The target was a ubiquitin-like domain-containing protein from Rotaria.

Target sequence, possibly a single domain: MLIDYLDKCLYIRQDLLKVQFEFADENDIKIEKKIPSSMTIAKLKIFVRRLFPLQLTNDIQFNLFVVIDKKHKELISNDYQDIQFYLGNSLINNNNDDDRPSIIRIETI

Starting binder sequence: SRRKRLEARLASLMGQNDTLMAQVKKKQDRSNAIFMASDDGEAEKRMRKIAKQVKVLRKKIRANVAKLIIVAQKLAQ

This is the structural model for those sequences.
């Protein structure tokens, strides 16, 4: 369908996304990276393990959440999606300045 | 006929866009590979250069989308 084709052509907004990774505990380590928007969630999880090797040993499972605001977070559940799918939607509700990173929160299972 | 020429133009514009989108994907795959290999300041420089190239391609894609919409509107008449 032509509408679906046009949506596909216009999907990509930004190539690099500024992302802050943080753990959910009281002593959160905060690390900021610029991430390719087309990276899959599967690859992102591999990268996150490399970023936090002491906290995320191979036997520890974890979830990633997009922090929308103080009270709301969205589970990043589809490993085959790209990161832009999740971060593009979350930015609509934040009304933040241009330099503020999107926040991805790591929660161990 | 006019309709056949409009249909050919639509197909041509879609083909041009398909080529541009393939170029975007290649550049994005390269940026992903650079990031996964290093994630340092040199890698960020290389990824920013790729991002500028993708921005140029996206502008071309948007221009072609505008043309596609016009051709589709004429076909609907």
């Amino acid at each position: 369908m032509l509408i679906d084709y046009l949506d596909k052509c216009l999907y990509i907004r930004q190539d690099l996304l500024k992302v802050q990774f943080e753990f959910a505990d009281e002593n959160d380590i905060k690390i900021e990276k610029k991430i390719p928007s087309s990276m899959t969630i599967a690859k992102l999880k591999i990268f996150v393990r490399r970023l936090f090797p002491l906290q995320l040993t191979n036997d520890i499972q974890f979830n990633l959440f997009v922090v929308i605001d103080k009270k709301h977070k969205e589970l990043i559940s589809n490993d085959y999606q790209d990161i832009q799918f999740y971060l593009g939607n979350s930015l609509i509700n934040n009304n933040n300045d241009d330099d503020r990173p999107s926040i991805i929160r790591i929660e161990t299972i | 006929s006019r309709r056949k020429r409009l249909e050919a133009r639509l197909a041509s514009l879609m083909g041009q866009n398909d080529t541009l989108m393939a170029q975007v994907k290649k550049k994005q795959d390269r940026s992903n590979a650079i990031f996964m290999a290093s994630d340092d300041g040199e890698a960020e420089k290389r990824m920013r250069k790729i991002a500028k190239q993708v921005k140029v391609l996206r502008k071309k894609i948007r221009a072609n989308v505008a043309k596609l919409i016009i051709v589709a509107q004429k076909l609907a008449q």

All structures and binding effects were computed, and experimental measurements might differ.

## Mutant 1: L10M/D39S

Predicted binding was stronger with L10M/D39S than for the starting binder. In the binder's loop, serine gave up the aspartate's salt bridge to target K33 but still lay against target F47. Position 10, in helix 1, made no consistent target contact in either form. These contacts did not explain the gain. The mutant became the template, the design on which further substitutions were made.

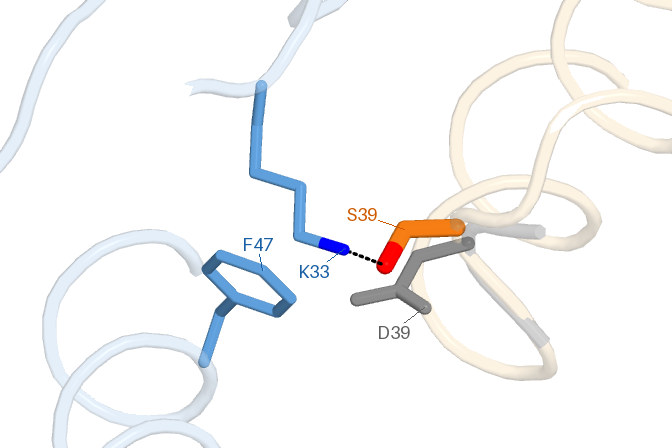
D39S near target K33 and F47, with the old side chain in gray, the new one in orange and target residues in blue. The close-ups each come from a single predicted structure, whose polar contacts are dashed; the text follows the consensus of the predictions, so the two can differ.

## Mutant 2: M21Y/E44Q/R48D/L68I

M21Y/E44Q/R48D/L68I was predicted to be highly damaging. In helix 2, D48 replaced a like-charge pairing with a salt bridge to target K34, but Q44 exchanged its own bridge to that lysine for a hydrogen bond to its backbone. Binder Y21 shifted from target C9 to I12, and I68 only grazed target L6. Poorer packing on the target helix may have outweighed any electrostatic benefit.

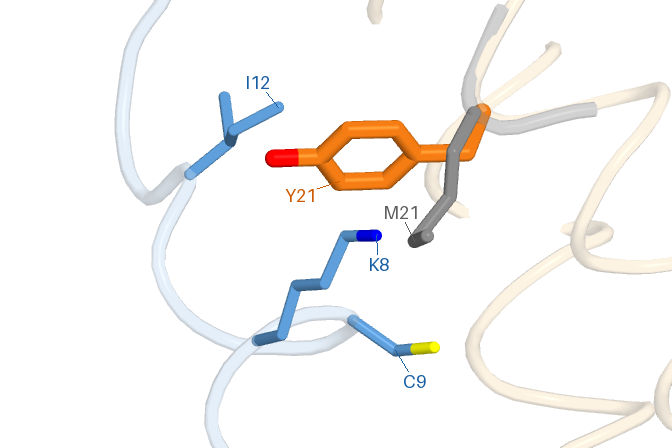
M21Y with target K8, C9 and I12.

## Mutant 3: M21Y/R48H

M21Y/R48H had a negative predicted effect. The template's M21 rested on target K8 and C9, whereas tyrosine scarcely reached K8, and binder N17 also lost C9. H48 removed the like-charge pairing with target K34 but added little contact. A flexible methionine may fit this helical surface better than a rigid ring.

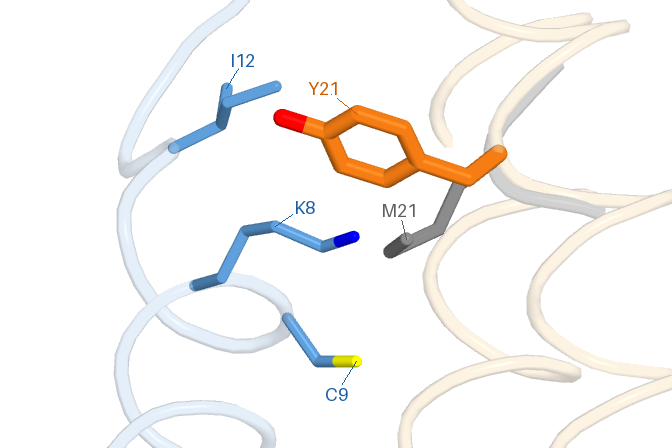
M21Y beside target K8, C9 and I12.

## Mutant 4: Q28R/E44D/V65E/A72T

With Q28R/E44D/V65E/A72T, predicted binding was much weaker. Binder R28 gained target I12 and Q14, and T72 met target L2, but the shorter D44 lost the salt bridge to target K34. E65 brought a charge against target L6, from which binder L68 separated. The broken bridge and disturbed hydrophobic patch were both plausible causes.

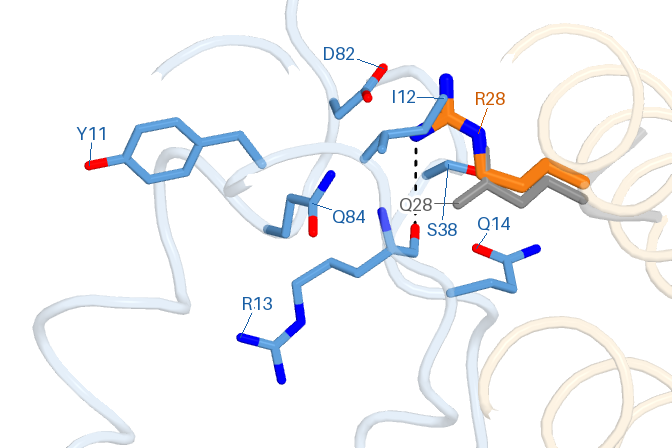
Q28R among target residues including I12, Q14 and S38.

## Mutant 5: F35W/V54Y

F35W/V54Y weakened predicted binding. Tryptophan kept the phenylalanine's partners and added target K43 and L44, while Y54 settled against target R13 and Q14. Binder R58, however, lost its contacts with target I12 and R13, suggesting that the tyrosine displaced a neighbor one helical turn away.

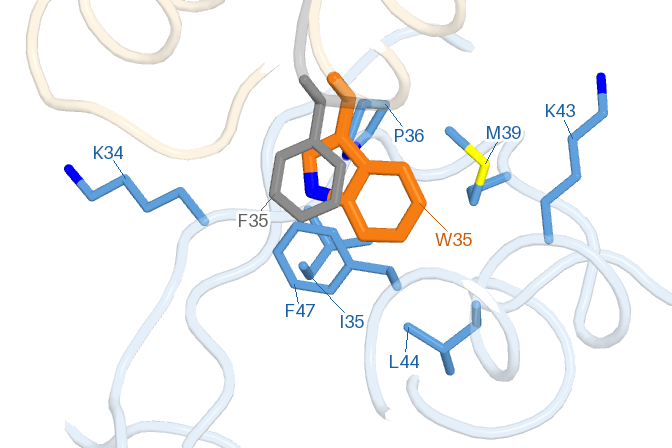
F35W with surrounding target residues, including I35, P36, M39 and F47.

## Mutant 6: S39Y/V65F

The predicted effect of S39Y/V65F was strongly negative. In the template, S39 touched target F47 and V65 sat on target L6 and L10. The mutant could not be placed reliably on the target, so crowding by either ring remained conjecture.

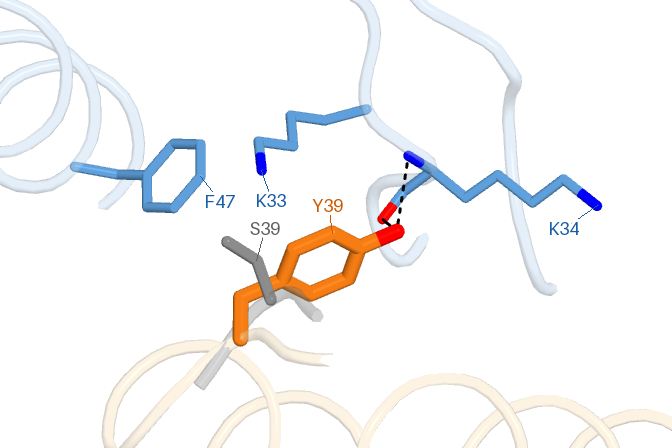
S39Y with target K33, K34 and F47.

## Mutant 7: V24N/R48W

V24N/R48W was predicted to be damaging. Polar N24 largely gave up the valine's hydrophobic contact with target I12. W48 found no stable partner, and the salt bridge from binder E44 to target K34 disappeared. Relieving charge repulsion at position 48 apparently did not offset these losses.

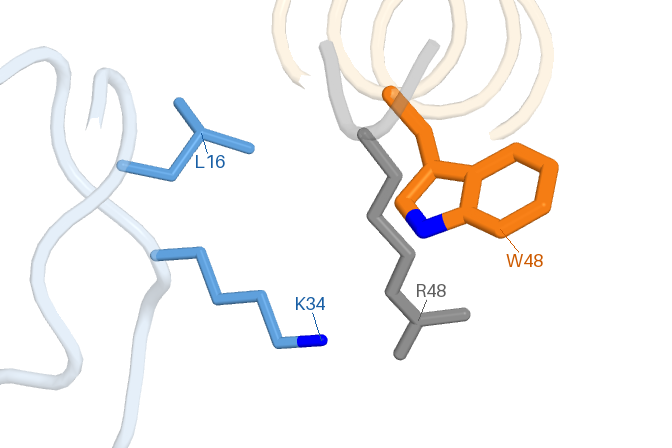
R48W with target L16 and K34.

## Mutant 8: R62P/V65K

Predicted binding was weaker for R62P/V65K. Both binder positions lost contact with target L10, although K65 retained target L6. Proline can distort a helix and lysine is poorly suited to a leucine patch, so either substitution could have been responsible.

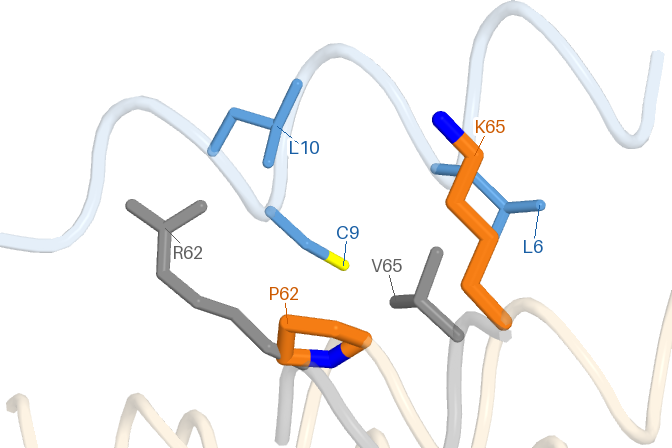
V65K and R62P near target L6, C9 and L10.

## Mutant 9: S39F/V65L

For S39F/V65L, the predicted effect was negative. Binder F39 added target R50 to its F47 contact, and L65 moved from target L6 to C9 while keeping L10. Binder N17 and I61 lost target C9, and V24 lost target I12, so the larger side chains may have unseated the surrounding interface.

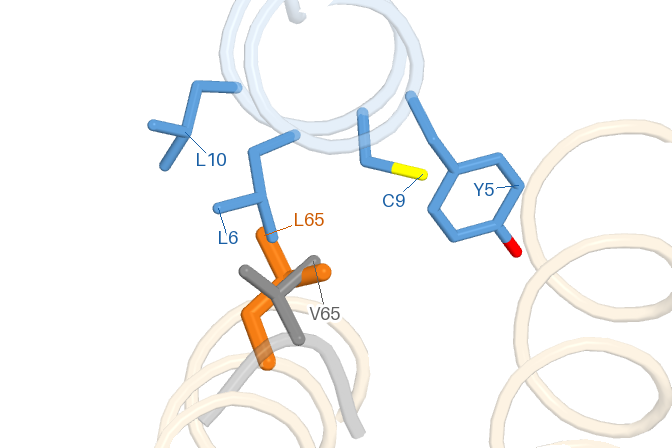
V65L beside target Y5, L6, C9 and L10.

## Mutant 10: Q28W/S31I

Q28W/S31I gave weaker predicted binding. Binder W28 spread over target Q14, D15 and P36 and hydrogen-bonded to S38, the glutamine's former partner, while I31 packed more closely on target P36. The cost probably arose elsewhere: binder V24 lost target I12, M36 lost target I46, and E44 lost its salt bridge.

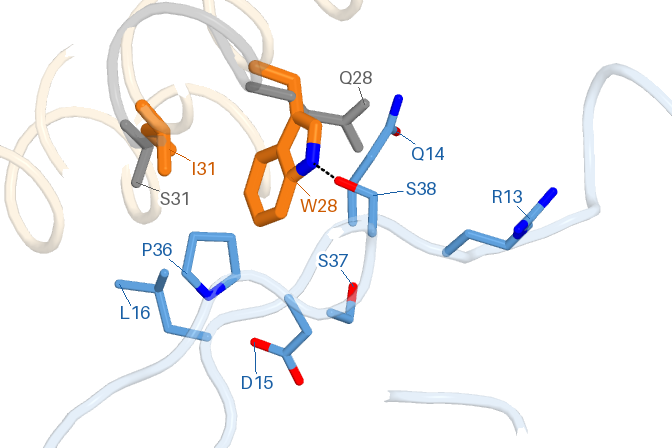
Q28W and S31I among target residues including Q14, D15, P36 and S38.

## Mutant 11: M36Y/I61W

The pair M36Y/I61W was predicted to be damaging. Y36 kept a backbone hydrogen bond to target R50 but lacked the methionine's packing against target M39 and I46. W61 extended beyond target C9 to Y5, K8 and I12, possibly crowding binder helix 1, where N17 and M21 lost target C9 and D18 lost its hydrogen bond to target Y5.

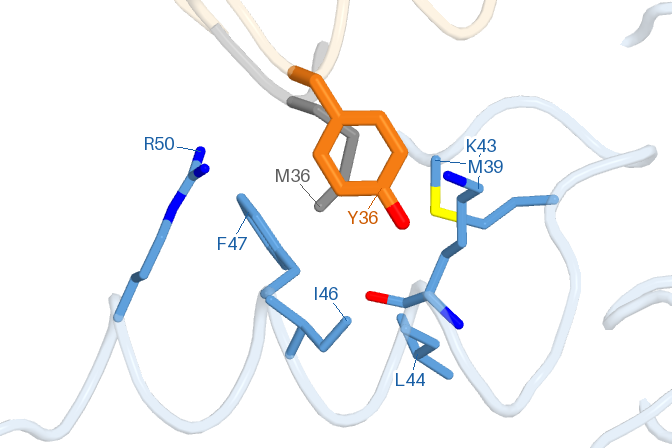
M36Y near target residues including M39, I46 and R50.

## Mutant 12: N17Y/M21L/N32V/E44A

Introducing N17Y/M21L/N32V/E44A made predicted binding weaker. Binder Y17 and L21 left target C9 for Y5 and I12, respectively, and the hydrogen bonds from binder M14 and D18 to target Y5 vanished. V32 gained target P36, but A44 could not pair with target K34. The added packing seemed a poor exchange for these polar interactions.

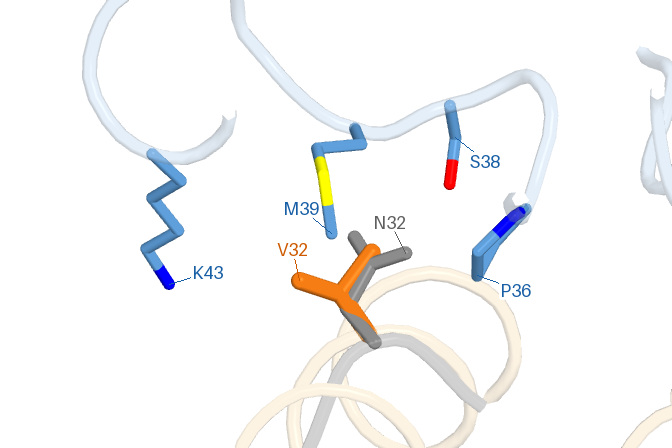
N32V with target P36, S38, M39 and K43.

## Mutant 13: N17M/M21D

N17M/M21D had a negative predicted effect. Binder D21 formed a salt bridge with target K8 and M17 moved onto target Y5, but both left target C9. Binder M14 and V24 also lost their packing on target Y5 and I12, respectively. The new ion pair was probably worth less than that nonpolar contact.

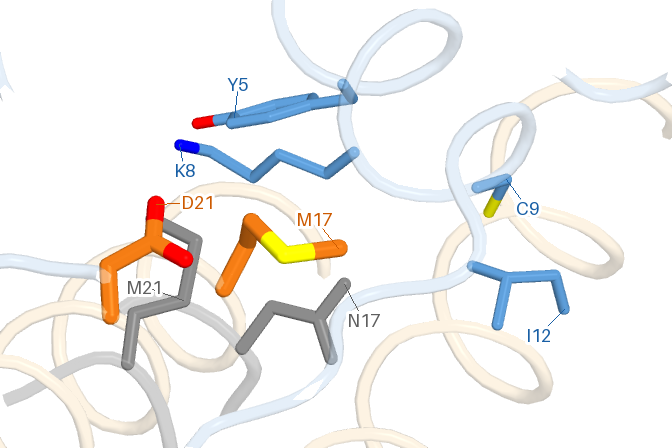
M21D and N17M beside target Y5, K8, C9 and I12.

## Mutant 14: N17E/Q28S/S39W/R48Y

Predicted binding was far weaker with N17E/Q28S/S39W/R48Y. Binder E17 added target Y5, W39 added target R50, and Y48 hydrogen-bonded to target K34 in place of the like-charge pairing. S28 traded target S38 for Q14. These mostly benign-looking changes did not account for so large a decline.

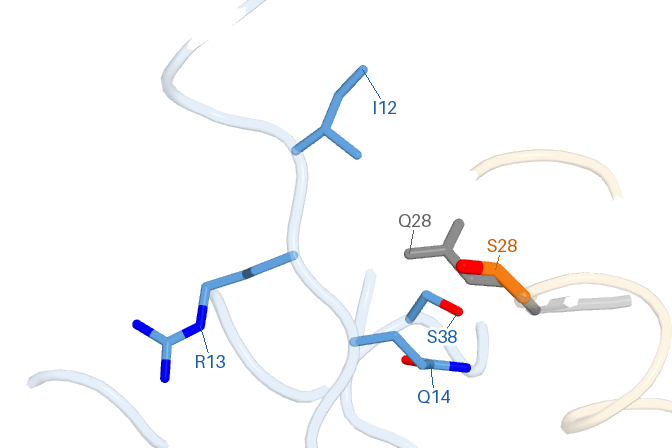
Q28S with target I12, R13, Q14 and S38.

## Mutant 15: N32A/E44S

N32A/E44S was predicted to be damaging, leaving mutant 1 as the template. A32 kept target M39 and gained P36, whereas S44 no longer reached target K34, and binder M47 separated from target L16. Loss of the salt bridge was a likely contributor, consistent with the other substitutions at position 44.

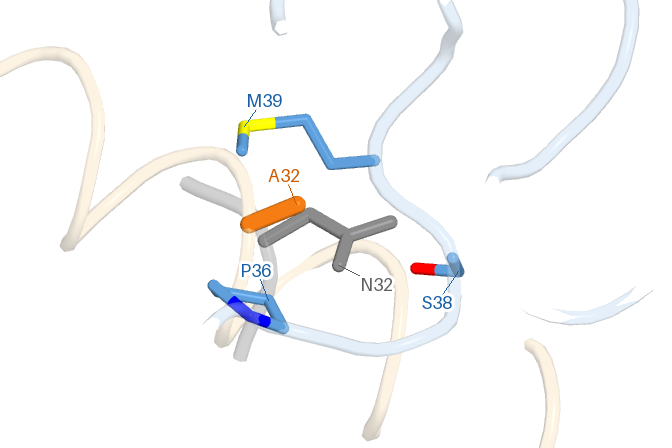
N32A near target P36, S38 and M39.

## Mutant 16: R58F/A66P

R58F/A66P was predicted to be advantageous and was carried into the template. Phenylalanine gave up the arginine's hydrogen bond to the target I12 backbone and its contact with R13, lying instead against target L10 and I12. P66 had no consistent target contact. Elsewhere, binder N32 gained a hydrogen bond to the target S38 backbone. Either hydrophobic packing or a proline-induced adjustment of helix 2 could have helped.

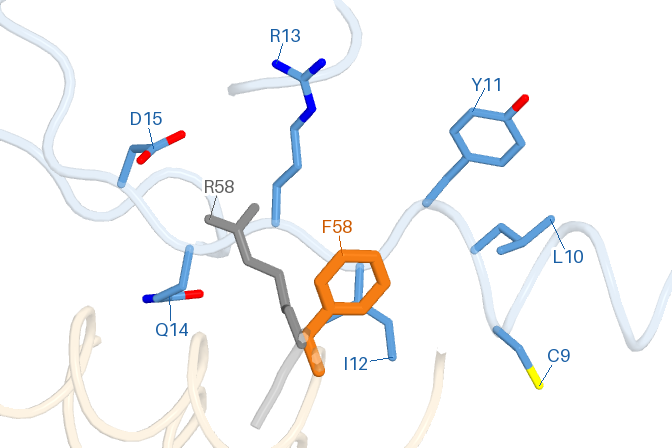
R58F alongside target residues C9 through D15.

## Mutant 17: M14I/N32D/F35L/F58R

Relative to the new template, the predicted effect of M14I/N32D/F35L/F58R was positive, and these substitutions were kept. D32 exchanged hydrogen bonds with target S38 for a salt bridge to target K43, which binder D29 also engaged. I14 preserved the contacts with target Y5, the smaller L35 retained only target M39 and F47, and the restored R58 regained its hydrogen bond to target I12. Charge pairing at K43 was a plausible source of the gain, although it was not tested alone.

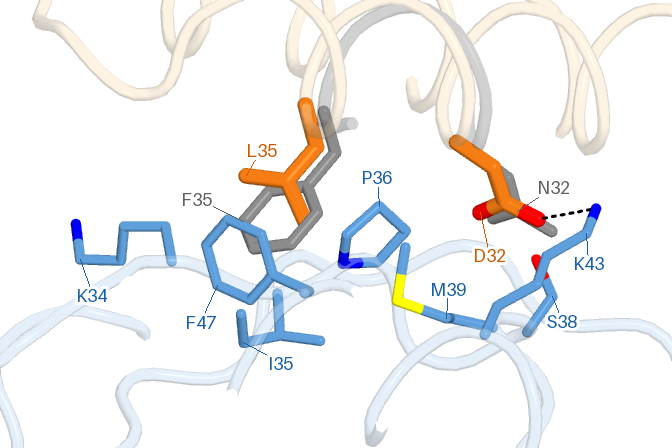
F35L and N32D among target residues including S38, M39, K43 and F47.

## Overall best design

Mutant 17 ranked highest, with much stronger predicted binding than the starting binder, from which it differed by L10M/M14I/N32D/F35L/D39S/A66P.

Final sequence: SRRKRLEARMASLIGQNDTLMAQVKKKQDRSDAILMASSDGEAEKRMRKIAKQVKVLRKKIRANVPKLIIVAQKLAQ

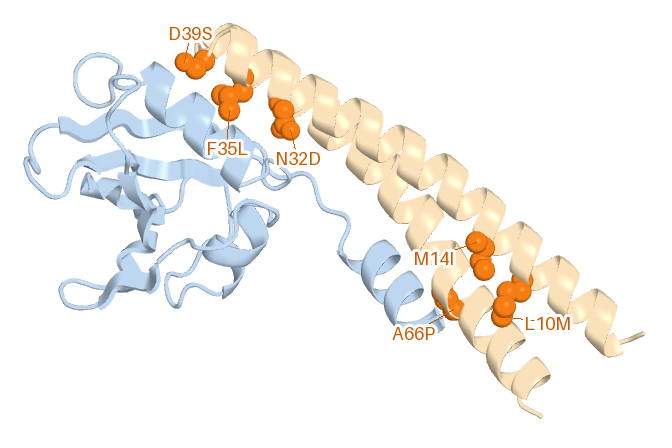
The final complex, with the target in pale blue, the binder in pale orange and side chains differing from the start as orange spheres.

## What the predictions favored

Substitutions always came in groups, so preferences at single positions were inferred. The predictions favored moderately sized nonpolar side chains over two target patches. Binder I14, M21, V24, I61, V65, L68 and I69 covered target Y5, L6, C9, L10 and I12, while binder L35 and M36 covered target M39, I46 and F47. Binder M47 added packing against target L16 and P36.

Around these patches, acidic binder residues were favored: D29 and D32 opposite target K43, a full-length glutamate at 44 opposite target K34, and D18 hydrogen-bonded to target Y5. The best designs also retained Q28 near target S38 and a small serine at loop position 39, and held either arginine or phenylalanine at 58 against target I12.

The predictions disfavored combinations that placed aromatic rings at binder positions 21, 36, 39, 48 or 61, charged or larger residues at 65, or polar residues at 21 or 24, as well as any that replaced E44. Extra local contacts were generally a poor trade when they came with lost packing on the target's N-terminal helix or a broken salt bridge to target K34.